Antibody mutations at the surface of an ADF-H domain

A glutamate in a loop of the target, hydrogen-bonded by two of the antibody's heavy-chain loops, marks this binding site. The target is an ADF-H domain-containing protein from Zingiberales, and the binder is an antibody Fv. All structures and binding effects here come from computation rather than experiment.

Target sequence: MAFLRSSSNASSGMGVAEDCRDIFLELQRKKTHRYVIFKIDEKQKQVIVEKTGGATESYDDFLASLPENDCRYAVYDFDFVTEENCQKSKIFFIAWSPSISRIRAKMLYATSKDRFRREMDGVHYEIQATDPSEVDLEILRDRAH

Starting Fv: VH: QVQLQESGPGLVKPSETLSLTCTVSGFSGKYVSSHWVRQAPGKGLEWLGVIMYTEETNYNTPFTSRLTISVDTSKNQFSLKLSSVTAADTAVYYCARTYIFGLAHWGQGTLVTVSS VL: EIVLTQSPDFQSVTPKEKVTITCRASQSVKKNLHWYQQKPDQSPKLLIKHATKLDSGIPSRFSGSGSGTDFTLTINSLEAEDAATYYCQQMEQYPLTFGQGTKLEIK

In silico complex, binder last:
Amino acid sequence: MAFLRSSSNASSGMGVAEDCRDIFLELQRKKTHRYVIFKIDEKQKQVIVEKTGGATESYDDFLASLPENDCRYAVYDFDFVTEENCQKSKIFFIAWSPSISRIRAKMLYATSKDRFRREMDGVHYEIQATDPSEVDLEILRDRAH
Amino acid sequence: QVQLQESGPGLVKPSETLSLTCTVSGFSGKYVSSHWVRQAPGKGLEWLGVIMYTEETNYNTPFTSRLTISVDTSKNQFSLKLSSVTAADTAVYYCARTYIFGLAHWGQGTLVTVSS
Amino acid sequence: EIVLTQSPDFQSVTPKEKVTITCRASQSVKKNLHWYQQKPDQSPKLLIKHATKLDSGIPSRFSGSGSGTDFTLTINSLEAEDAATYYCQQMEQYPLTFGQGTKLEIK
Repeated sequence: MAFLRSSSNASSGMGVAEDCRDIFLELQRKKTHRYVIFKIDEKQKQVIVEKTGGATESYDDFLASLPENDCRYAVYDFDFVTEENCQKSKIFFIAWSPSISRIRAKMLYATSKDRFRREMDGVHYEIQATDPSEVDLEILRDRAH
Repeated sequence: QVQLQESGPGLVKPSETLSLTCTVSGFSGKYVSSHWVRQAPGKGLEWLGVIMYTEETNYNTPFTSRLTISVDTSKNQFSLKLSSVTAADTAVYYCARTYIFGLAHWGQGTLVTVSS
Repeated sequence: EIVLTQSPDFQSVTPKEKVTITCRASQSVKKNLHWYQQKPDQSPKLLIKHATKLDSGIPSRFSGSGSGTDFTLTINSLEAEDAATYYCQQMEQYPLTFGQGTKLEIK
């Protein structure tokens, strides 16, 4: 059963497909995914899962999965080792809105973000990015410390 | 590894249509955009337009009435048609594709001369 | 349309010198500014993405800096093979535009 929700805080009216939460929970709890890419399906008026990335994929594999001229949401599970040799994991929510995207797409993703974000309970950090320099791996590393 | 190769006639008569095809071999990713860029002899690079993975296009302003960029995914090709050419359209034409947000893959370029 | 103006248009340089090329945008392009190298009779080659990030396989003597409207490409300790024309390019908005180019020659 697909969940279609209307948000009173967003003018877009975009819902959230049921598997978005399920796939996020798999990333969060089972560590089966390094990242998940979500897109707005305008015909169904909901956010859907577009792609999952495997636990062994590189950060460059993630970046190559973001379209240069279109918007997406993503979650990325960032693993690192602290200076004290402790293994840590931080989950980033990324709102990808490249500058050369259509204005309508940028507005739609901006107004749908808070509604969708509520389904991603357990995200540690949020990044709003208009180009890859704002989601460079060093950005994530600095934020996670 | 990704390779791009332009093909098409090197000589086109004024008022006719310049038609080029870029053949892509190798995998460059799902979300890449495909571009045409030209360079008149002795001049700089001029961006002509793009066709996106969604098949949506964007063309440089002077070319919006004359330029068509299309894709044939079954052949791993994308194409340029520039109608009503004049001598000012004489240039080396490059196809290019993005990888991780930059034009990382370029064809060798093909010279097209517009002459009677 | 965003105009990119490079400086200088031409520079004669000596090997081992530090070379600086600038690119000024007519309005902010944030960090959506790329640099390309083109040797005679060759296709352009991507050097630097997003103002500062070297593309794969590019020698570390190349570096980029800047944000907004003012950008710099630097070659630390120039080598003879670096003689080429260099172009900046923005991807902040359509139409995508290139700078007019900077030609470097060896003395």

Antibody residues carry H: or L: for the heavy or light chain, and target residues have no prefix. Numbering is sequential along each chain. Each mutant is made from, and compared with, the best design so far, called the parent.

1. H:Y53 in CDR-H2 rests against P67 and hydrogen-bonds to D70 and R72. What does H:Y53→G do? Result: Predicted affinity decreases sharply, and the parent stays. The mutant cannot be placed reliably on the target, so its contacts are unknown. Losing both the ring and the hydroxyl probably removes an anchor.

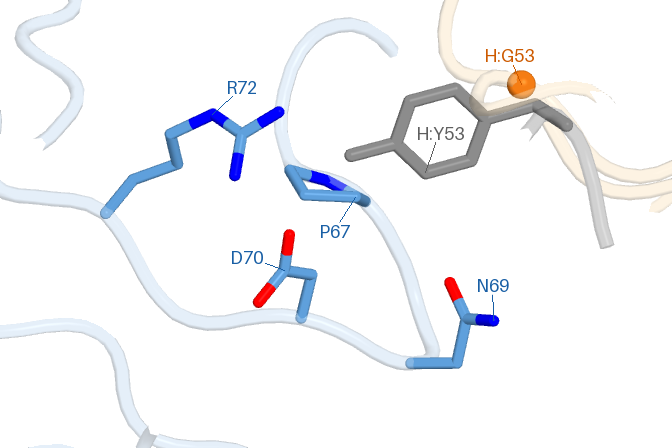
H:Y53→G near P67, N69, D70 and R72, with the old side chain gray, the new one orange and target residues blue. Throughout, dashed lines are the polar contacts of just the one model drawn; the text follows the consensus of the predictions, so the two can differ.

2. H:T54, also in CDR-H2, has no lasting contact with the target. How does H:T54→D fare? Result: Predicted affinity increases, and this mutant becomes the parent. The aspartate forms a salt bridge with R102, while hydrogen bonds appear from H:Y31 to R72 and from H:E56 to N69. Pairing an acid with the arginine likely drives the gain and may steady nearby contacts.

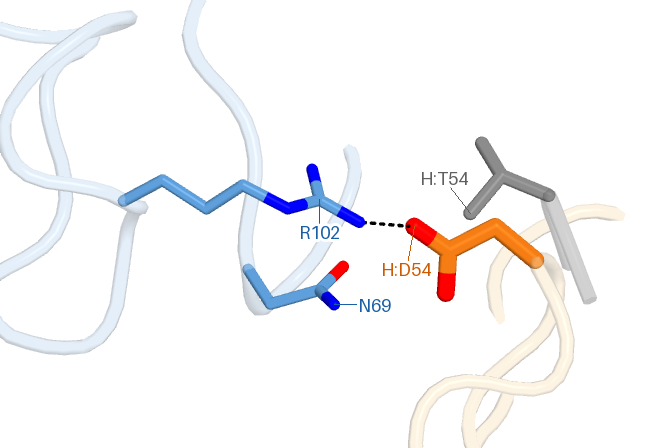
H:T54→D, shown with N69 and R102.

3. H:E56 in CDR-H2 now hydrogen-bonds to N69 and forms a salt bridge with R102. What follows from shortening it with H:E56→D? Result: Predicted affinity is about the same, so the parent is kept. The salt bridge survives without the bond to N69, suggesting that charge matters more here than length.

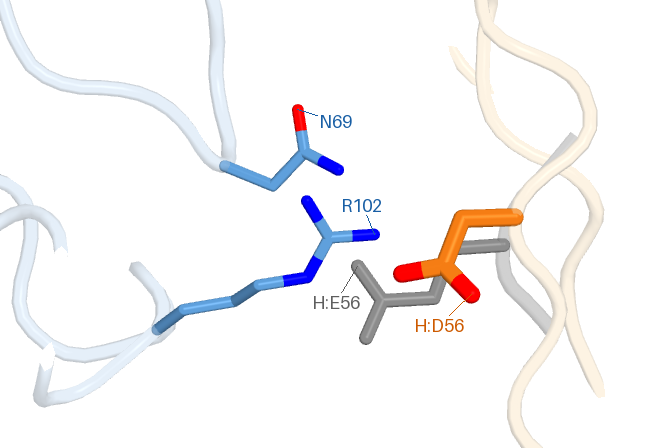
H:E56→D beside N69 and R102.

4. H:F101 in CDR-H3 nestles among L66, E68, W96 and P132. What happens with H:F101→A? Result: There is a large decrease in predicted affinity, and the phenylalanine stays. Alanine makes no consistent contact. H:Y99 now meets A64 and H:I100 meets P132, but these neighbors apparently cannot replace the nonpolar surface that the ring buried.

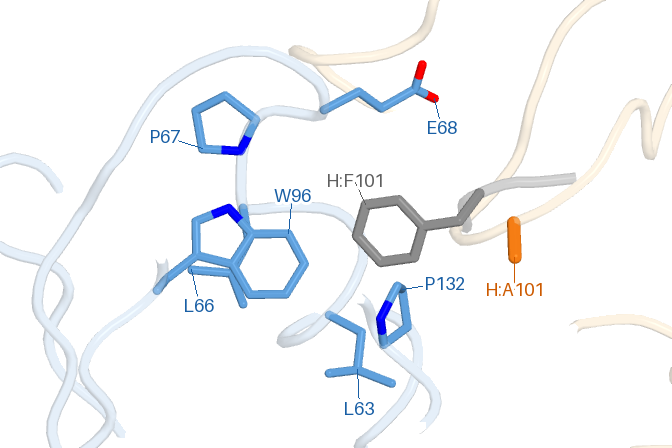
H:F101→A among L63, L66, P67, E68, W96 and P132.

5. H:K30 in CDR-H1 only grazes E50. Does H:K30→R make a difference? Result: Predicted affinity hardly moves, and the lysine is retained. Arginine is just as loosely engaged with E50, so this position seems peripheral with either basic side chain.

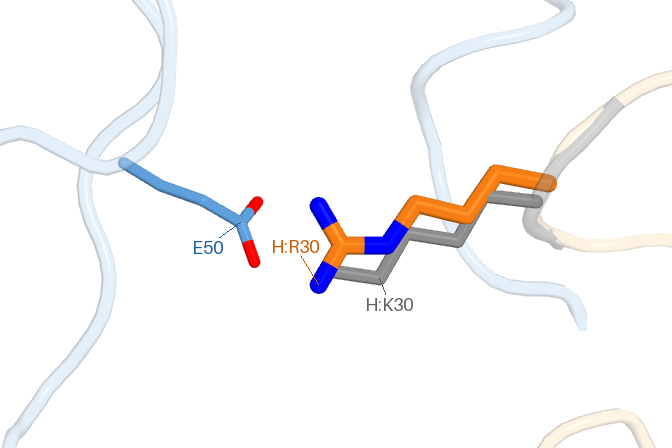
H:K30→R next to E50.

6. L:H50 in CDR-L2 lies against P132, at the start of a target helix. What is the effect of L:H50→I? Result: Predicted affinity decreases greatly, and the mutation is dropped. Isoleucine still touches P132, but H:Y31 loses its contact with L66 and its hydrogen bond to R72, and H:E56 loses its bond to N69. The local contact does not explain the decrease. Replacing a flat ring with a branched side chain may shift how the whole Fv sits.

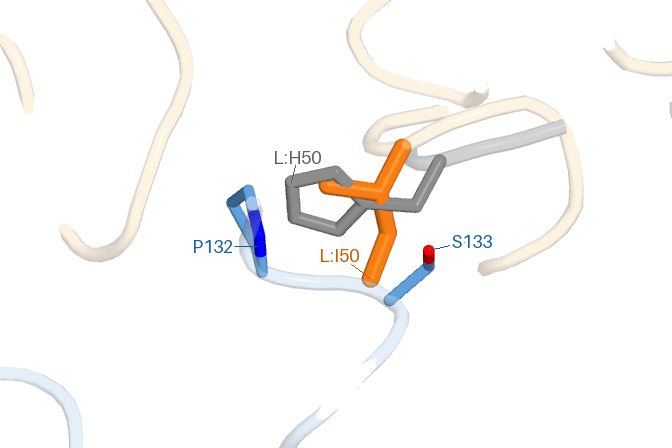
L:H50→I with P132 and S133.

7. H:D54 is paired with R102. How does the nonpolar replacement H:D54→V compare? Result: A steep decrease in predicted affinity leaves the parent in place. Valine finds no stable partner, and the hydrogen bonds from H:Y31 to R72 and from H:E56 to N69 disappear. These arrived with the aspartate, which supports the idea that it helps organize its surroundings.

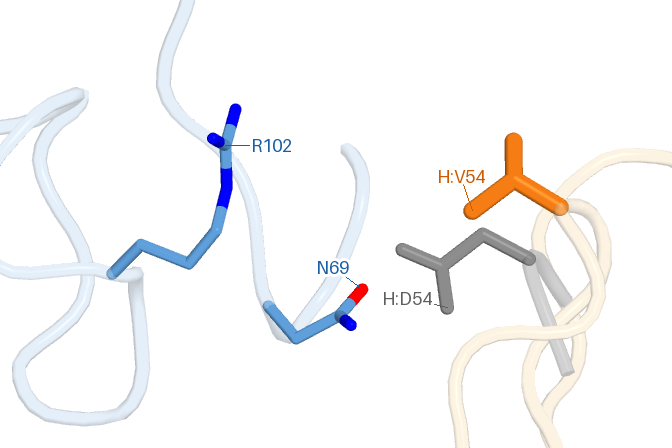
H:D54→V near N69 and R102.

8. H:Y31 in CDR-H1 hydrogen-bonds to E50 and R72 and lies along S65, L66 and P67. What does H:Y31→E bring? Result: Predicted affinity decreases, so the tyrosine remains. Glutamate still touches S65 and P67, but it loses the hydrogen bonds and puts a negative charge close to E50. Repulsion and the missing ring probably both contribute.

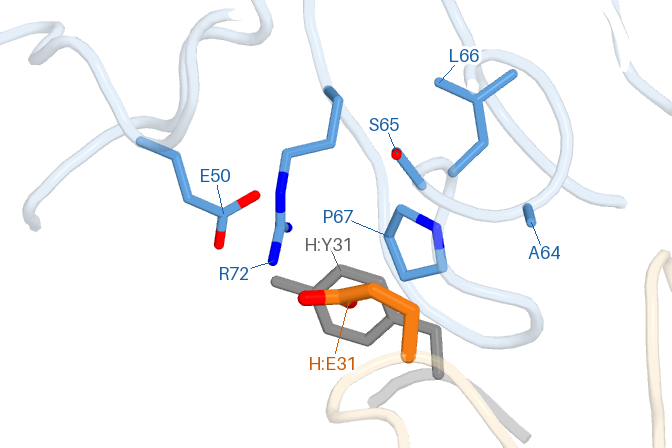
H:Y31→E with E50, S65, L66, P67 and R72.

9. L:K31 in CDR-L1 leans on S133. What comes of L:K31→H? Result: Predicted affinity is essentially unchanged, and the parent stands. Histidine only brushes D131 and S133, L:K30 loses a hydrogen bond to T130, and H:I100 gains contact with P132. These shifts appear to be minor or to cancel out.

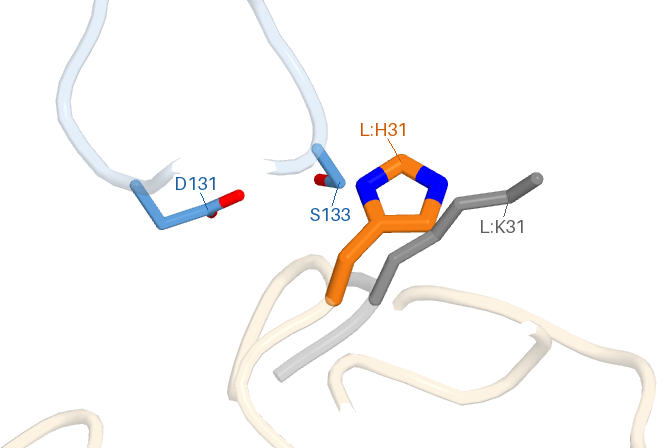
L:K31→H beside D131 and S133.

10. H:E56 engages N69 and R102. What if H:E56→K reverses its charge? Result: Predicted affinity decreases by a wide margin, and the glutamate is kept. Lysine gives up those interactions and sets a positive charge near R102, while H:Y31 loses its bond to R72. Since aspartate is tolerated here, the sign of the charge is the likely cause.

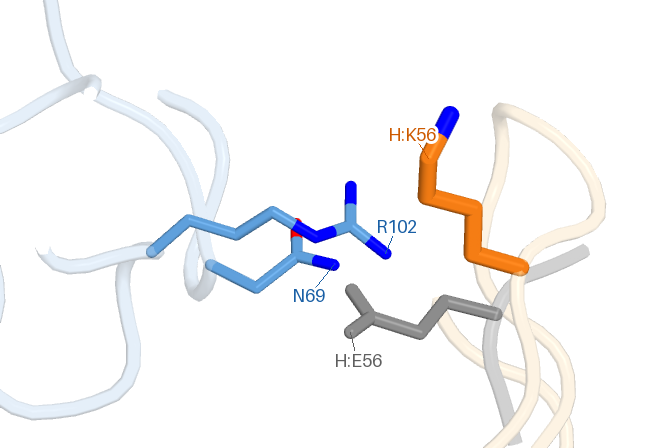
H:E56→K, shown with N69 and R102.

11. H:D54 reaches R102 with a short acidic side chain. How does the longer acid of H:D54→E perform? Result: The decrease in predicted affinity is large, and the aspartate stays. Glutamate makes no salt bridge with R102 and only skims K39. The extra methylene seems to carry the carboxylate out of position, so H:54, unlike H:56, appears to need a particular reach as well as a charge.

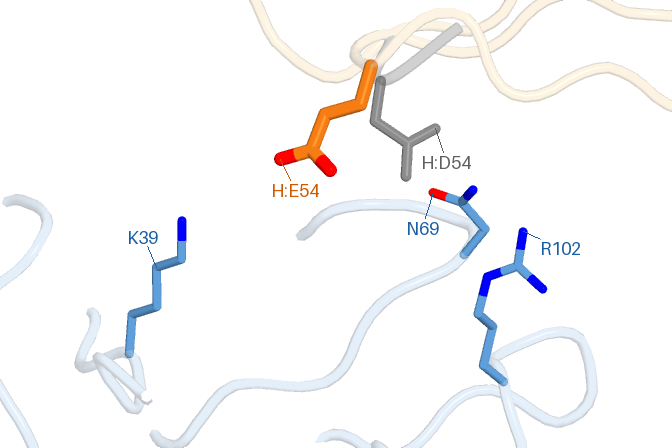
H:D54→E with K39, N69 and R102.

12. L:N32 in CDR-L1 has only faint contact with D131. What does L:N32→R do beside this acid? Result: Predicted affinity decreases, and the mutation is not carried forward. Arginine presses against D131 without forming a salt bridge, and L:K30 loses its bond to T130. Mutant 9 loses that bond at no clear cost, so the contacts leave the decrease unexplained, though crowding is possible.

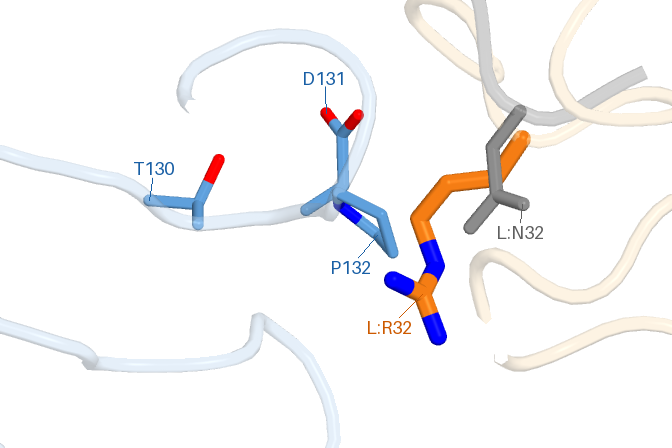
L:N32→R near T130, D131 and P132.

13. The ring of H:F101 contacts L66, E68, W96 and P132. What happens when H:F101→Y adds a hydroxyl? Result: Predicted affinity decreases strongly, so the parent is retained. Tyrosine keeps only P132, although H:Y99 picks up A64 and L:H50 picks up D131 and S133. The pocket probably lacks room or a partner for the hydroxyl. Together with the alanine mutant, this suggests a close fit around phenylalanine.

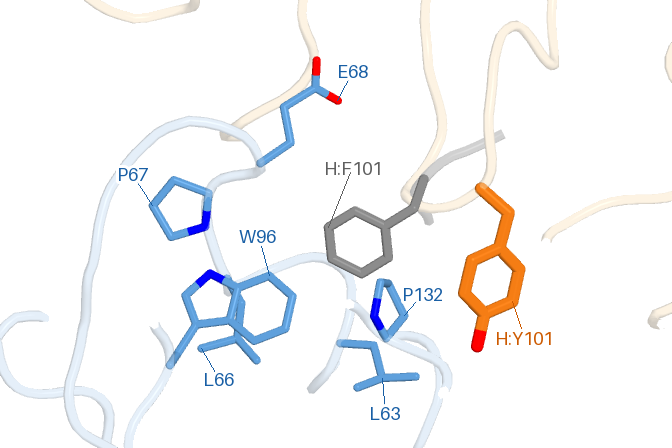
H:F101→Y among L63, L66, P67, E68, W96 and P132.

14. H:D54 still holds its salt bridge to R102. How does the bulkier, hydrophobic H:D54→L fare? Result: Predicted affinity decreases steeply, and the leucine is discarded. It makes only glancing contact with D70. H:Y53 gains hydrogen bonds to K39 and, through its backbone, N69, but H:F101 parts from E68 and W96. As with valine and glutamate, the lost pairing with R102 is the likely common cause.

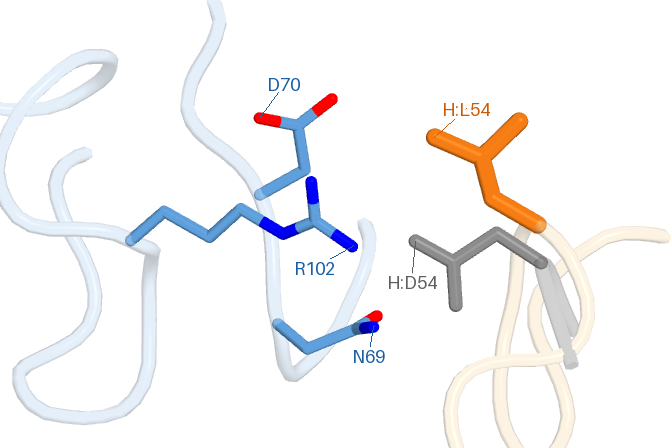
H:D54→L beside N69, D70 and R102.

15. H:V32 in CDR-H1 is scarcely in contact with E68. What follows from H:V32→S? Result: An increase in predicted affinity makes this mutant the parent. Serine also has little contact with E68, but H:M52 now meets that residue, H:D54 hydrogen-bonds to N69, and H:Y99 rests on A64. The benefit looks indirect: a smaller, polar side chain may let the heavy-chain loops settle against the target.

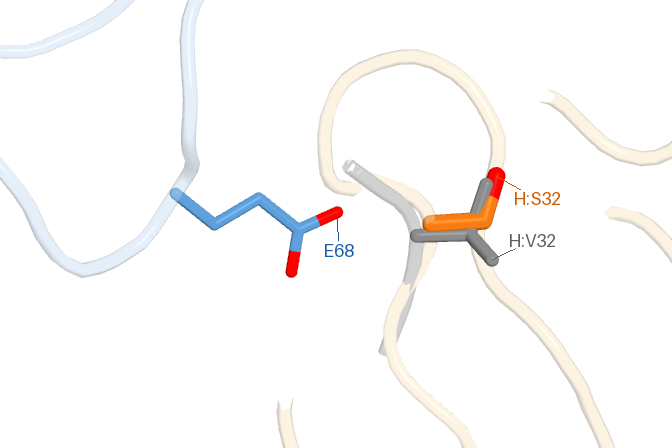
H:V32→S next to E68.

16. L:L96 in CDR-L3 makes no sustained contact with the target. What is the effect of L:L96→F? Result: Predicted affinity increases, and the mutation is kept. The ring reaches the target's I100, which L:Y94 also touches, while H:M52 loses its contact with E68. Covering more of this hydrophobic loop residue plausibly accounts for the gain.

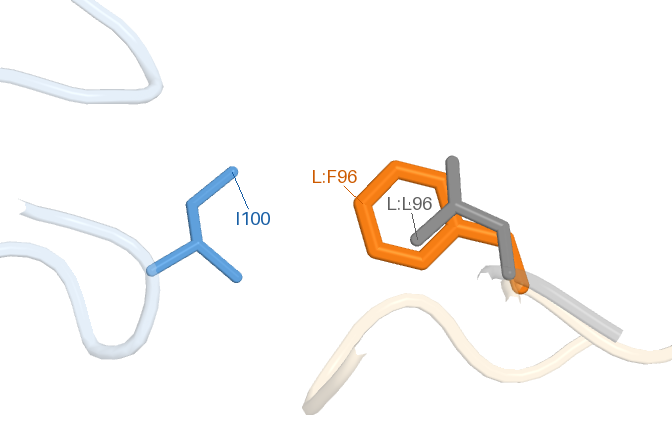
L:L96→F with the target's I100.

The best design overall is mutant 16, which combines H:T54→D, H:V32→S and L:L96→F. Its predicted affinity is far higher than that of the starting Fv, and its interface is modelled with confidence.

Final Fv: VH: QVQLQESGPGLVKPSETLSLTCTVSGFSGKYSSSHWVRQAPGKGLEWLGVIMYDEETNYNTPFTSRLTISVDTSKNQFSLKLSSVTAADTAVYYCARTYIFGLAHWGQGTLVTVSS VL: EIVLTQSPDFQSVTPKEKVTITCRASQSVKKNLHWYQQKPDQSPKLLIKHATKLDSGIPSRFSGSGSGTDFTLTINSLEAEDAATYYCQQMEQYPFTFGQGTKLEIK

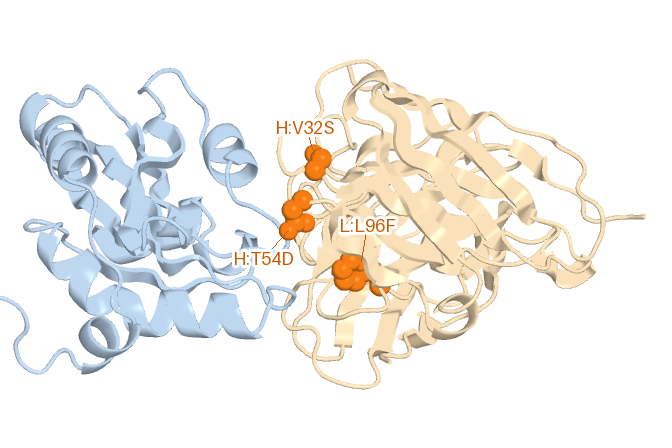
The whole final complex, with the target pale blue, the binder pale orange and side chains that differ from the start as orange spheres.

The predictions favor a binder that surrounds the target's L66 to D70 loop with aromatic side chains. Tyrosines at H:31 and H:53 lie against P67 while hydrogen-bonding to nearby charged residues, and phenylalanine at H:101 fits among E68, W96 and P132. H:S33 and H:T98 hydrogen-bond to E68, though no mutant tests them. Facing R102, the preference is for acids: specifically aspartate at H:54, and either aspartate or glutamate at H:56. Serine is favored over valine at H:32. On the light chain, histidine at L:50 suits P132, and phenylalanine at L:96 suits the target's I100.

H:30 and L:31 each tolerate the one replacement tried. The predictions argue against removing the aromatic anchors, adding a hydroxyl at H:101, making H:54 longer or nonpolar, and placing isoleucine at L:50 or arginine at L:32. They also disfavor like charges across the interface at H:31, opposite E50, and at H:56, opposite R102.